# Fitting a helical minibinder to the strands of FixH

A protein surface built largely from β-strands poses a mixed chemical problem. Its nonpolar side chains need covering, while exposed backbone groups and polar side chains need hydrogen-bond partners to replace any water they lose. This site on the nitrogen fixation protein FixH, from Streptosporangium saharense, presented both demands to a 94-residue minibinder.

Target sequence: MKRRGTWAAGCAAVLAGAVLWLLWPGGGSEPTVLRSGTEHYRVRLTVERSGTGPVTIDVADLRGRPVTLRSVTVEPVMTNMGHALEPVTTVAQGPGRYRAERLALPMGGAWALTVLMHGPEGTDRATFPVLVAG

Starting binder: DERLRRLREYFERELRELSGDPRKAFRLAKSLLDVAFLAAKGEDEEMVAELEEARRFYDERYARVAGDPEEVYRVARSYVEFVFLIIENYRARD

Predicted structure:
């Protein structure tokens, strides 16, 4: 019966770890980063928060150089829905970087985010599978 | 491409035939994920991570709705569709 004190100390450490994790100050959530490609571009989608929140789209040519596009929009579709939600137009943040501060994903579930890239050679499309907790 | 379309059509047909057995429909979706996982293993670490995240997500969803057969069936359909989205995204990277 020599280990009762050790057991109590172990439980306290686990509880302290859990509390610290809950109170972790923060640089934040783990963003979801996904890659895709099209005939003309390599595309990276960054979703900073699960659910409604900012998204960033990085677009490069096939050699990895940032590209300037006429517009970049995001069309969210939930996998069990029959139609797309209203597309969101992004704002250019610099060469090859496009951002929407608020992409609405109002329900927890599995989503397809289609990125439409209107460039000088026409429109390219890339689709990203995104999970939203809830 | 034609092979992927045929595979999708096969799974959608099988899901329709399993509308009366939602648990079996969910097991079908899990088997599709397992096949995708085997194909991705050793090839693309990012795809493996996406499939693992999908497995955790859908296991949680199933547990949440296990008492409601209509919801279990909807979860199974969403699962199959989402795994095909992952596969299509992976192929588009190359």
């Amino acid at each position: 019966m020599k280990r009762r004190g050790t057991w109590a100390a172990g439980c306290a450490a686990v509880l302290a770890g859990a509390v610290l994790w809950l109170l972790w100050p923060g640089g934040g959530s783990e963003p979801t980063v996904l890659r895709s490609g099209t005939e003309h571009y390599r595309v990276r989608l960054t979703v900073e928060r699960s659910g409604t929140g900012p998204v960033t789209i990085d677009v490069a040519d096939l050699r990895g150089r940032p590209v300037t596009l006429r517009s970049v929009t995001v069309e969210p579709v939930m996998t069990n829905m029959g139609h797309a939600l209203e597309p969101v137009t992004t704002v250019a943040q610099g060469p090859g970087r496009y951002r929407a501060e608020r992409l609405a994903l109002p329900m927890g579930g599995a989503w397809a985010l289609t990125v439409l890239m209107h460039g000088p050679e026409g429109t390219d499309r890339a689709t990203f599978p995104v999970l939203v907790a809830g | 491409d034609e092979r992927l379309r045929r595979l999708r059509e096969y799974f959608e047909r099988e899901l329709r035939e399993l509308s009366g057995d939602p648990r079996k429909a969910f097991r079908l979706a899990k088997s599709l994920l397992d096949v995708a996982f085997l194909a991705a293993k050793g090839e693309d670490e990012e795809m493996v991570a996406e499939l693992e995240e999908a497995r955790r997500f859908y296991d949680e969803r199933y547990a949440r709705v296990a008492g409601d057969p209509e919801e279990v069936y909807r979860v199974a359909r969403s699962y199959v569709e989402f795994v095909f989205l992952i596969i299509e995204n992976y192929r588009a990277r190359d």

All structures and all shifts in binding described here came from computation, and none was checked by experiment.

The binder met FixH with helices 3 and 4. From helix 3, Glu46 formed a salt bridge with target Arg35, Phe57 lay against target Gly109 and Leu131, and Arg61 reached the backbone of target Gly134. From helix 4, Ser78 hydrogen-bonded to target Thr79, while Phe82, Leu85 and Ile86 covered a nonpolar patch. Each mutant was made from the running best and compared with it.

## S19A

The calculation was indifferent to S19A. Neither serine nor alanine at this binder loop position kept a steady contact with FixH. Hydrogen bonds appeared elsewhere, from binder Glu81 to the backbone of target Asn80 and from the backbone of binder Asp94 to target Arg42, but the starting design remained the running best.

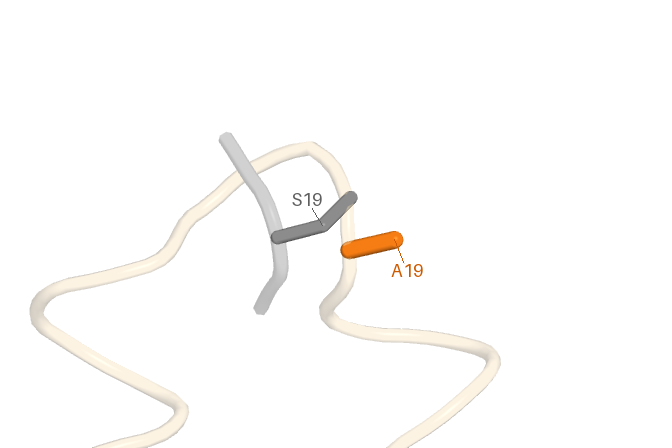
S19A, with the old side chain in gray and the new in orange; target residues, blue in these close-ups, are too distant to appear. Dashes in these pictures mark polar contacts in a single prediction; the description keeps to bonds found in a majority of the models.

## R61V

R61V, in helix 3, was disfavored and set aside. Arginine had donated a hydrogen bond to the backbone of target Gly134, something the short, nonpolar side chain of valine cannot do. That loss was a plausible cause, although the mutant could not be placed reliably on FixH.

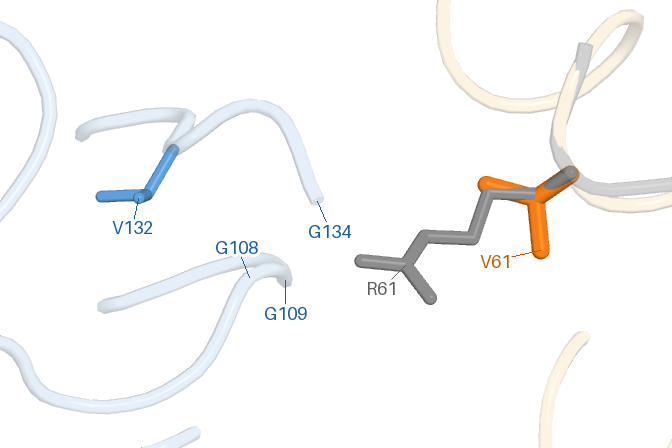
R61V beside target Gly108, Gly109, Val132 and Gly134.

## L38E

The calculation favored L38E, which became the running best. This helix 2 position had no lasting contact with FixH as either leucine or glutamate. The mutation traded a hydrophobic side chain for a negative charge, but the interface contacts did not explain the gain.

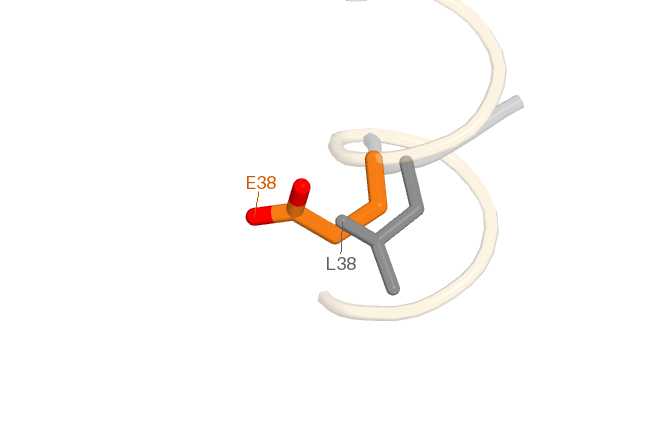
L38E, with no target residue near enough to draw.

## F57Y

Adding a hydroxyl through F57Y was strongly disfavored. The phenylalanine on helix 3 had rested against target Gly109 and Leu131, and with tyrosine no dependable binding arrangement emerged. The hydroxyl may have lacked room or a hydrogen-bond partner in that nonpolar setting. Phe57 stayed.

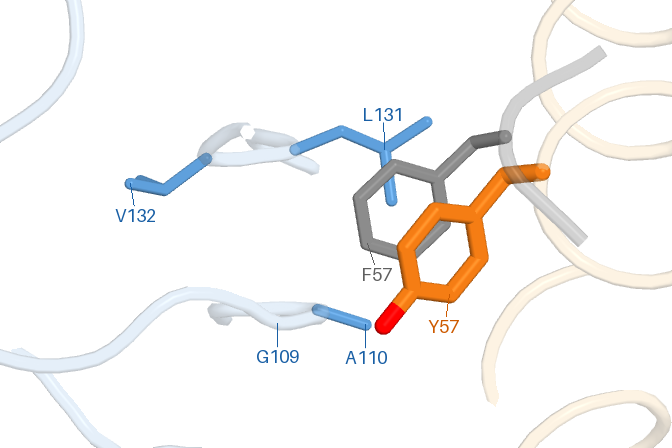
F57Y with target Gly109, Ala110, Leu131 and Val132.

## L85F

L85F, on helix 4, was heavily disfavored by the calculation and discarded. Leucine had sat against target Ala112, whereas the position of the mutant on FixH was uncertain. Both side chains are hydrophobic, so the likelier difficulty was shape: a larger, rigid ring may not have fitted where the helix approached the strand.

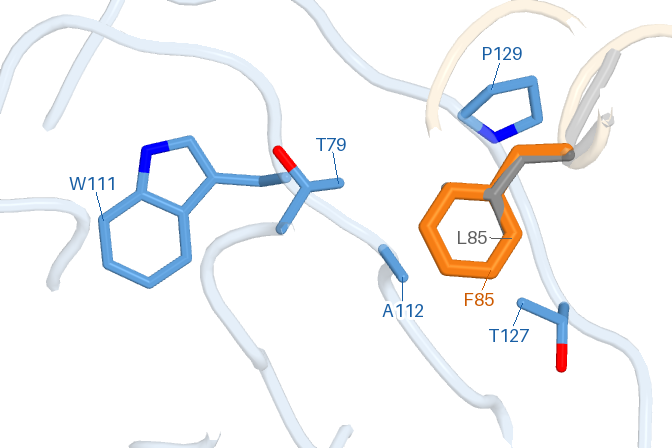
L85F laid onto the earlier design's pose, with target Thr79, Trp111, Ala112, Thr127 and Pro129.

## S78Q

The calculation disfavored S78Q by a wide margin, so serine was retained. Its hydroxyl had linked helix 4 to target Thr79 through a hydrogen bond. Glutamine can also form such bonds, but may have been too long for this gap. With no trustworthy model of the mutant complex, that remained an inference.

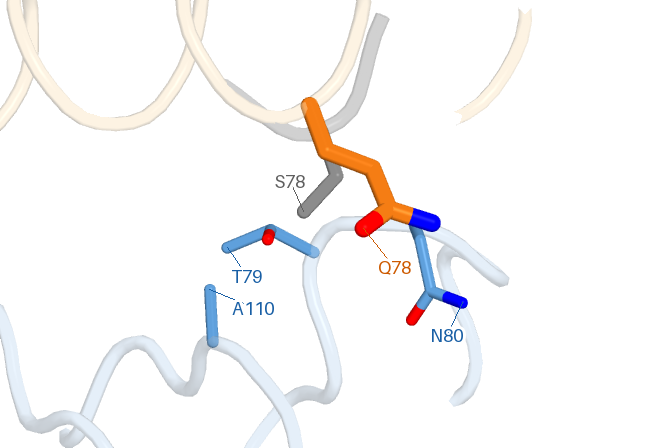
S78Q near target Thr79, Asn80 and Ala110.

## E53R

Reversing a charge with E53R made little difference and was not kept. Glutamate on helix 3 had leaned against target Leu131, while arginine only grazed it. Neither the sign of the charge nor the closeness of this contact seemed to matter much.

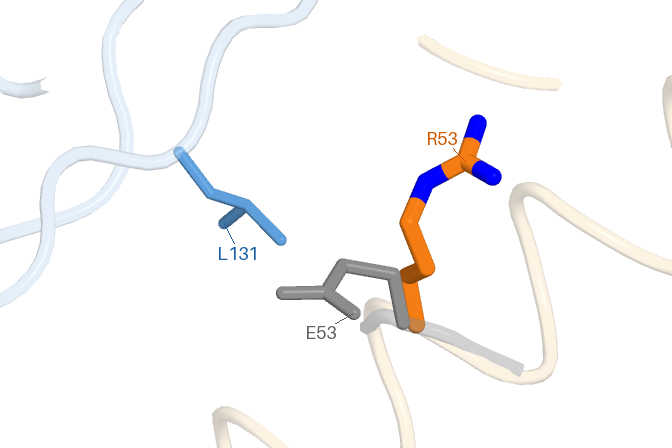
E53R next to target Leu131.

## A54V

A54V was neither favored nor disfavored. Alanine on helix 3 just brushed target Leu131, and the bulkier valine did no more, so its extra carbons added no real packing against FixH. A hydrogen bond appeared between the backbone of binder Arg74 and target Asn80, but the running best stood.

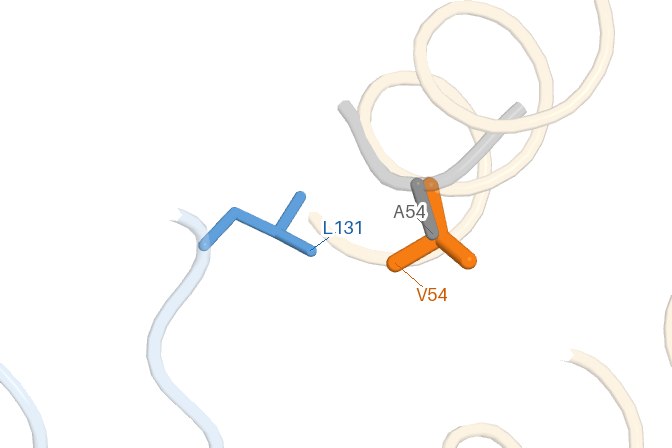
A54V alongside target Leu131.

## Y90A

Removing an aromatic ring through Y90A was favored, and the mutation joined L38E in the running best. Neither residue at this helix 4 position steadily engaged FixH. Next door, binder Asn89 gained a hydrogen bond to target Ser36 and lost one to the backbone of target Thr127. Any benefit was probably indirect, and that exchange alone did not clearly account for it.

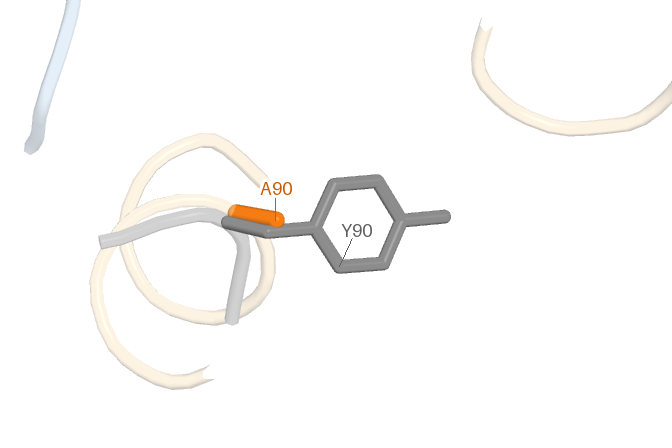
Y90A, with no target residue within drawing distance.

## R61P

R61P was disfavored and dropped. In the running best, Arg61 hydrogen-bonded to the backbones of target Gly108 and Gly134, while proline held no steady contact. Binder Glu50 also lost its packing against target Leu34, and binder Arg64 its bond to the Gly134 backbone. Proline cannot donate hydrogen bonds, and it may also have strained helix 3.

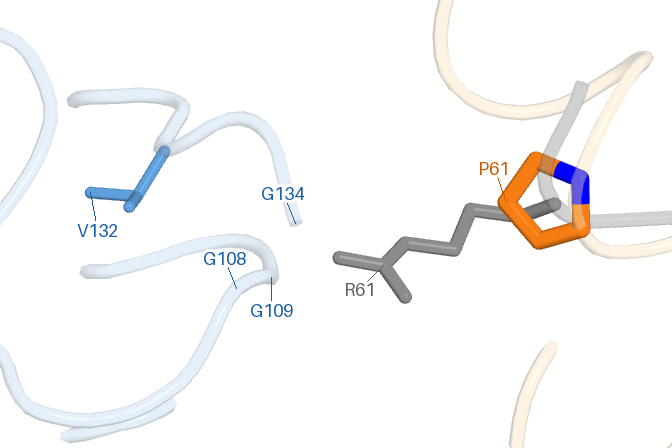
R61P with target Gly108, Gly109, Val132 and Gly134.

## R77L

The calculation showed no real preference over R77L, leaving the running best unchanged. Arginine on helix 4 had only skimmed target Asn80, and leucine made no persistent contact. That marginal touch appeared to be dispensable.

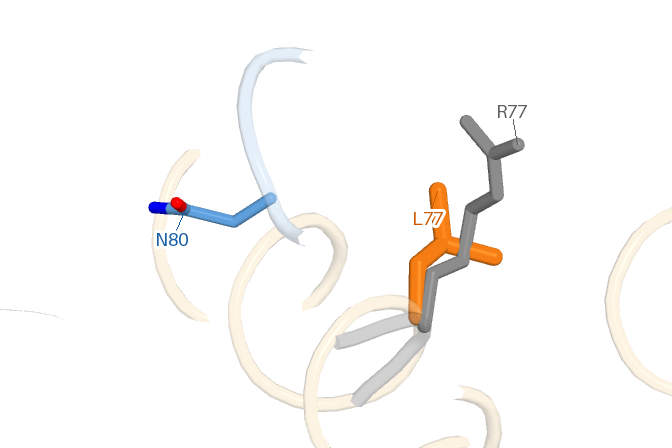
R77L near target Asn80.

## R61L

Leucine in place of arginine, R61L, was disfavored and not adopted. The bonds to the target Gly108 and Gly134 backbones vanished with nothing to replace them, as did the contacts of binder Glu50 with target Leu34 and binder Arg64 with target Gly134. Because leucine suits helices well, this result pointed toward lost arginine contacts more than helix distortion.

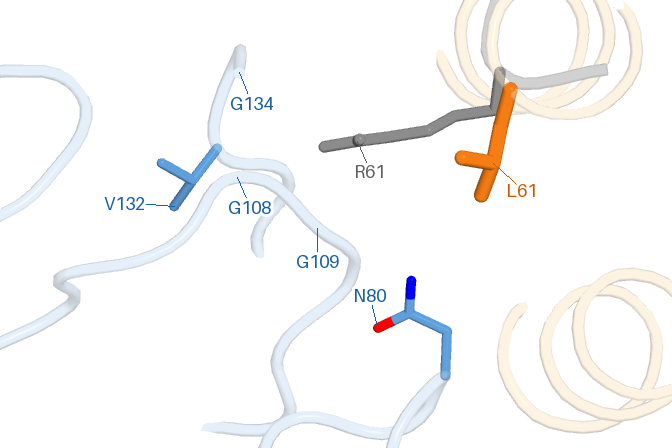
R61L among target Asn80, Gly108, Gly109, Val132 and Gly134.

## Y62F

Y62F came out about level with the running best and was not carried forward. With or without its hydroxyl, this helix 3 ring had no stable contact with FixH. Binder Glu50 lost its packing against target Leu34 here too, suggesting that this loss alone did not explain the R61P and R61L results.

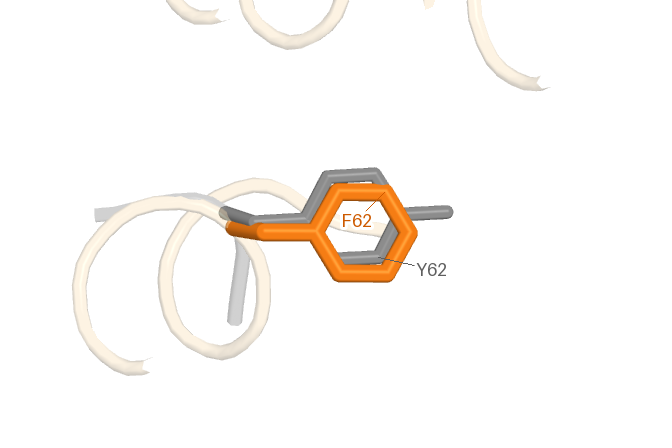
Y62F, with no target residue close enough to show.

## E50Q

E50Q was favored by the calculation and entered the running best alongside L38E and Y90A. Glutamine on helix 3 lay against target Leu34 just as glutamate had, while binder Asn89 lost its hydrogen bond to target Ser36. A neutral amide is generally easier to shield from water than a carboxylate, which may have made it the better neighbor for a leucine.

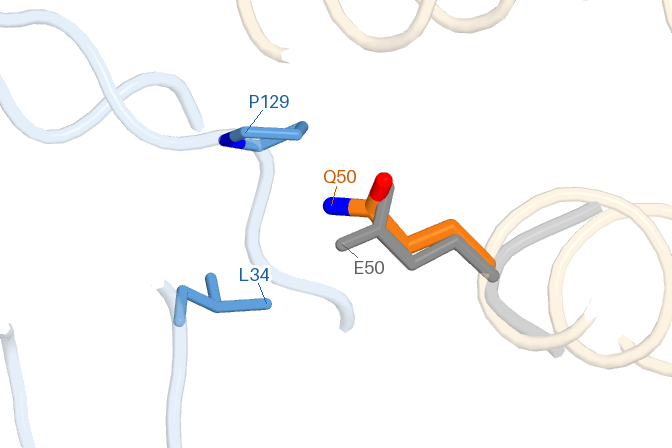
E50Q with target Leu34 and Pro129.

## R61N

The calculation strongly disfavored R61N, and arginine remained. The hydrogen bond to the backbone of target Gly134 disappeared, and asparagine found no steady partner on FixH. Asparagine is polar and can donate hydrogen bonds, so the position seemed to need arginine's reach, its positive charge, or both. Valine, proline and leucine had also lacked those features.

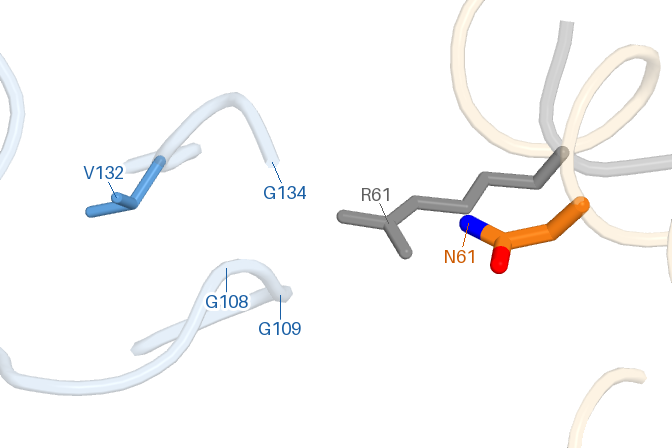
R61N facing target Gly108, Gly109, Val132 and Gly134.

## E45P

E45P left the prediction essentially unchanged and was not retained. Neither residue maintained contact with FixH. Proline often disrupts helices, but this position lay early in helix 3, where it tends to be more easily accommodated.

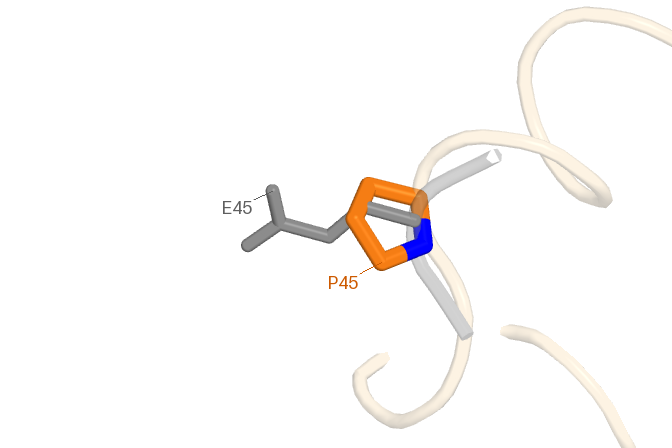
E45P, with no target residue in range to be drawn.

## S78N

S78N was neutral in the calculation, so the running best kept serine. Asparagine preserved the hydrogen bond to target Thr79 and also nestled against target Asn80. Farther along helix 4, Arg93 gained contact with target Ser36, while Leu85 lost contact with target Ala112. Asparagine is one methylene shorter than glutamine, which supported the idea of a length limit here.

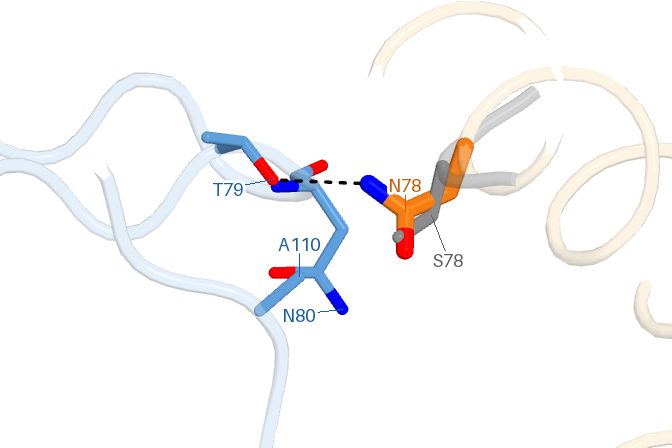
S78N beside target Thr79, Asn80 and Ala110.

## The final design: L38E, Y90A and E50Q

The best design overall combined L38E, Y90A and E50Q. The calculation strongly favored it over the start, and its interface was predicted with confidence. Of the mutated residues, only Gln50 steadily touched FixH.

Final binder: DERLRRLREYFERELRELSGDPRKAFRLAKSLLDVAFEAAKGEDEEMVAQLEEARRFYDERYARVAGDPEEVYRVARSYVEFVFLIIENARARD

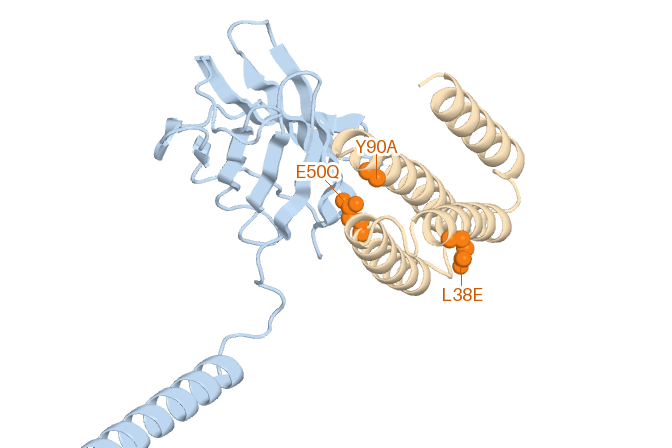
The whole final complex, with the target in pale blue, the binder in pale orange and side chains that differ from the start as orange spheres.

## What FixH wants from a binder

The predictions favored a closely fitted nonpolar center. Binder Phe57 covered target Gly109 and Leu131, and binder Leu85 met target Ala112. Binder Phe82 spanned target Ala110, Pro129, Val130 and Leu131, with binder Ile86 also against Pro129, although neither of these binder positions was varied.

Around that center, the calculation preferred a long, positively charged donor at binder position 61 to reach the target Gly134 backbone, a compact hydrogen-bonding residue such as serine or asparagine at 78 for target Thr79, and neutral glutamine over glutamate at 50 beside target Leu34. Further polar links, also untested, joined binder Glu46 and Asn89 to target Arg35, and the backbone of binder Ala92 to that of target Gly37. Outside the direct contacts, Glu38 and Ala90 were favored in the binder for reasons that stayed unclear.

The changes to avoid, by these predictions, were a hydroxyl on the binder's Phe57 ring, a bulky ring at 85, a side chain as long as glutamine at 78, and shorter, uncharged replacements for Arg61.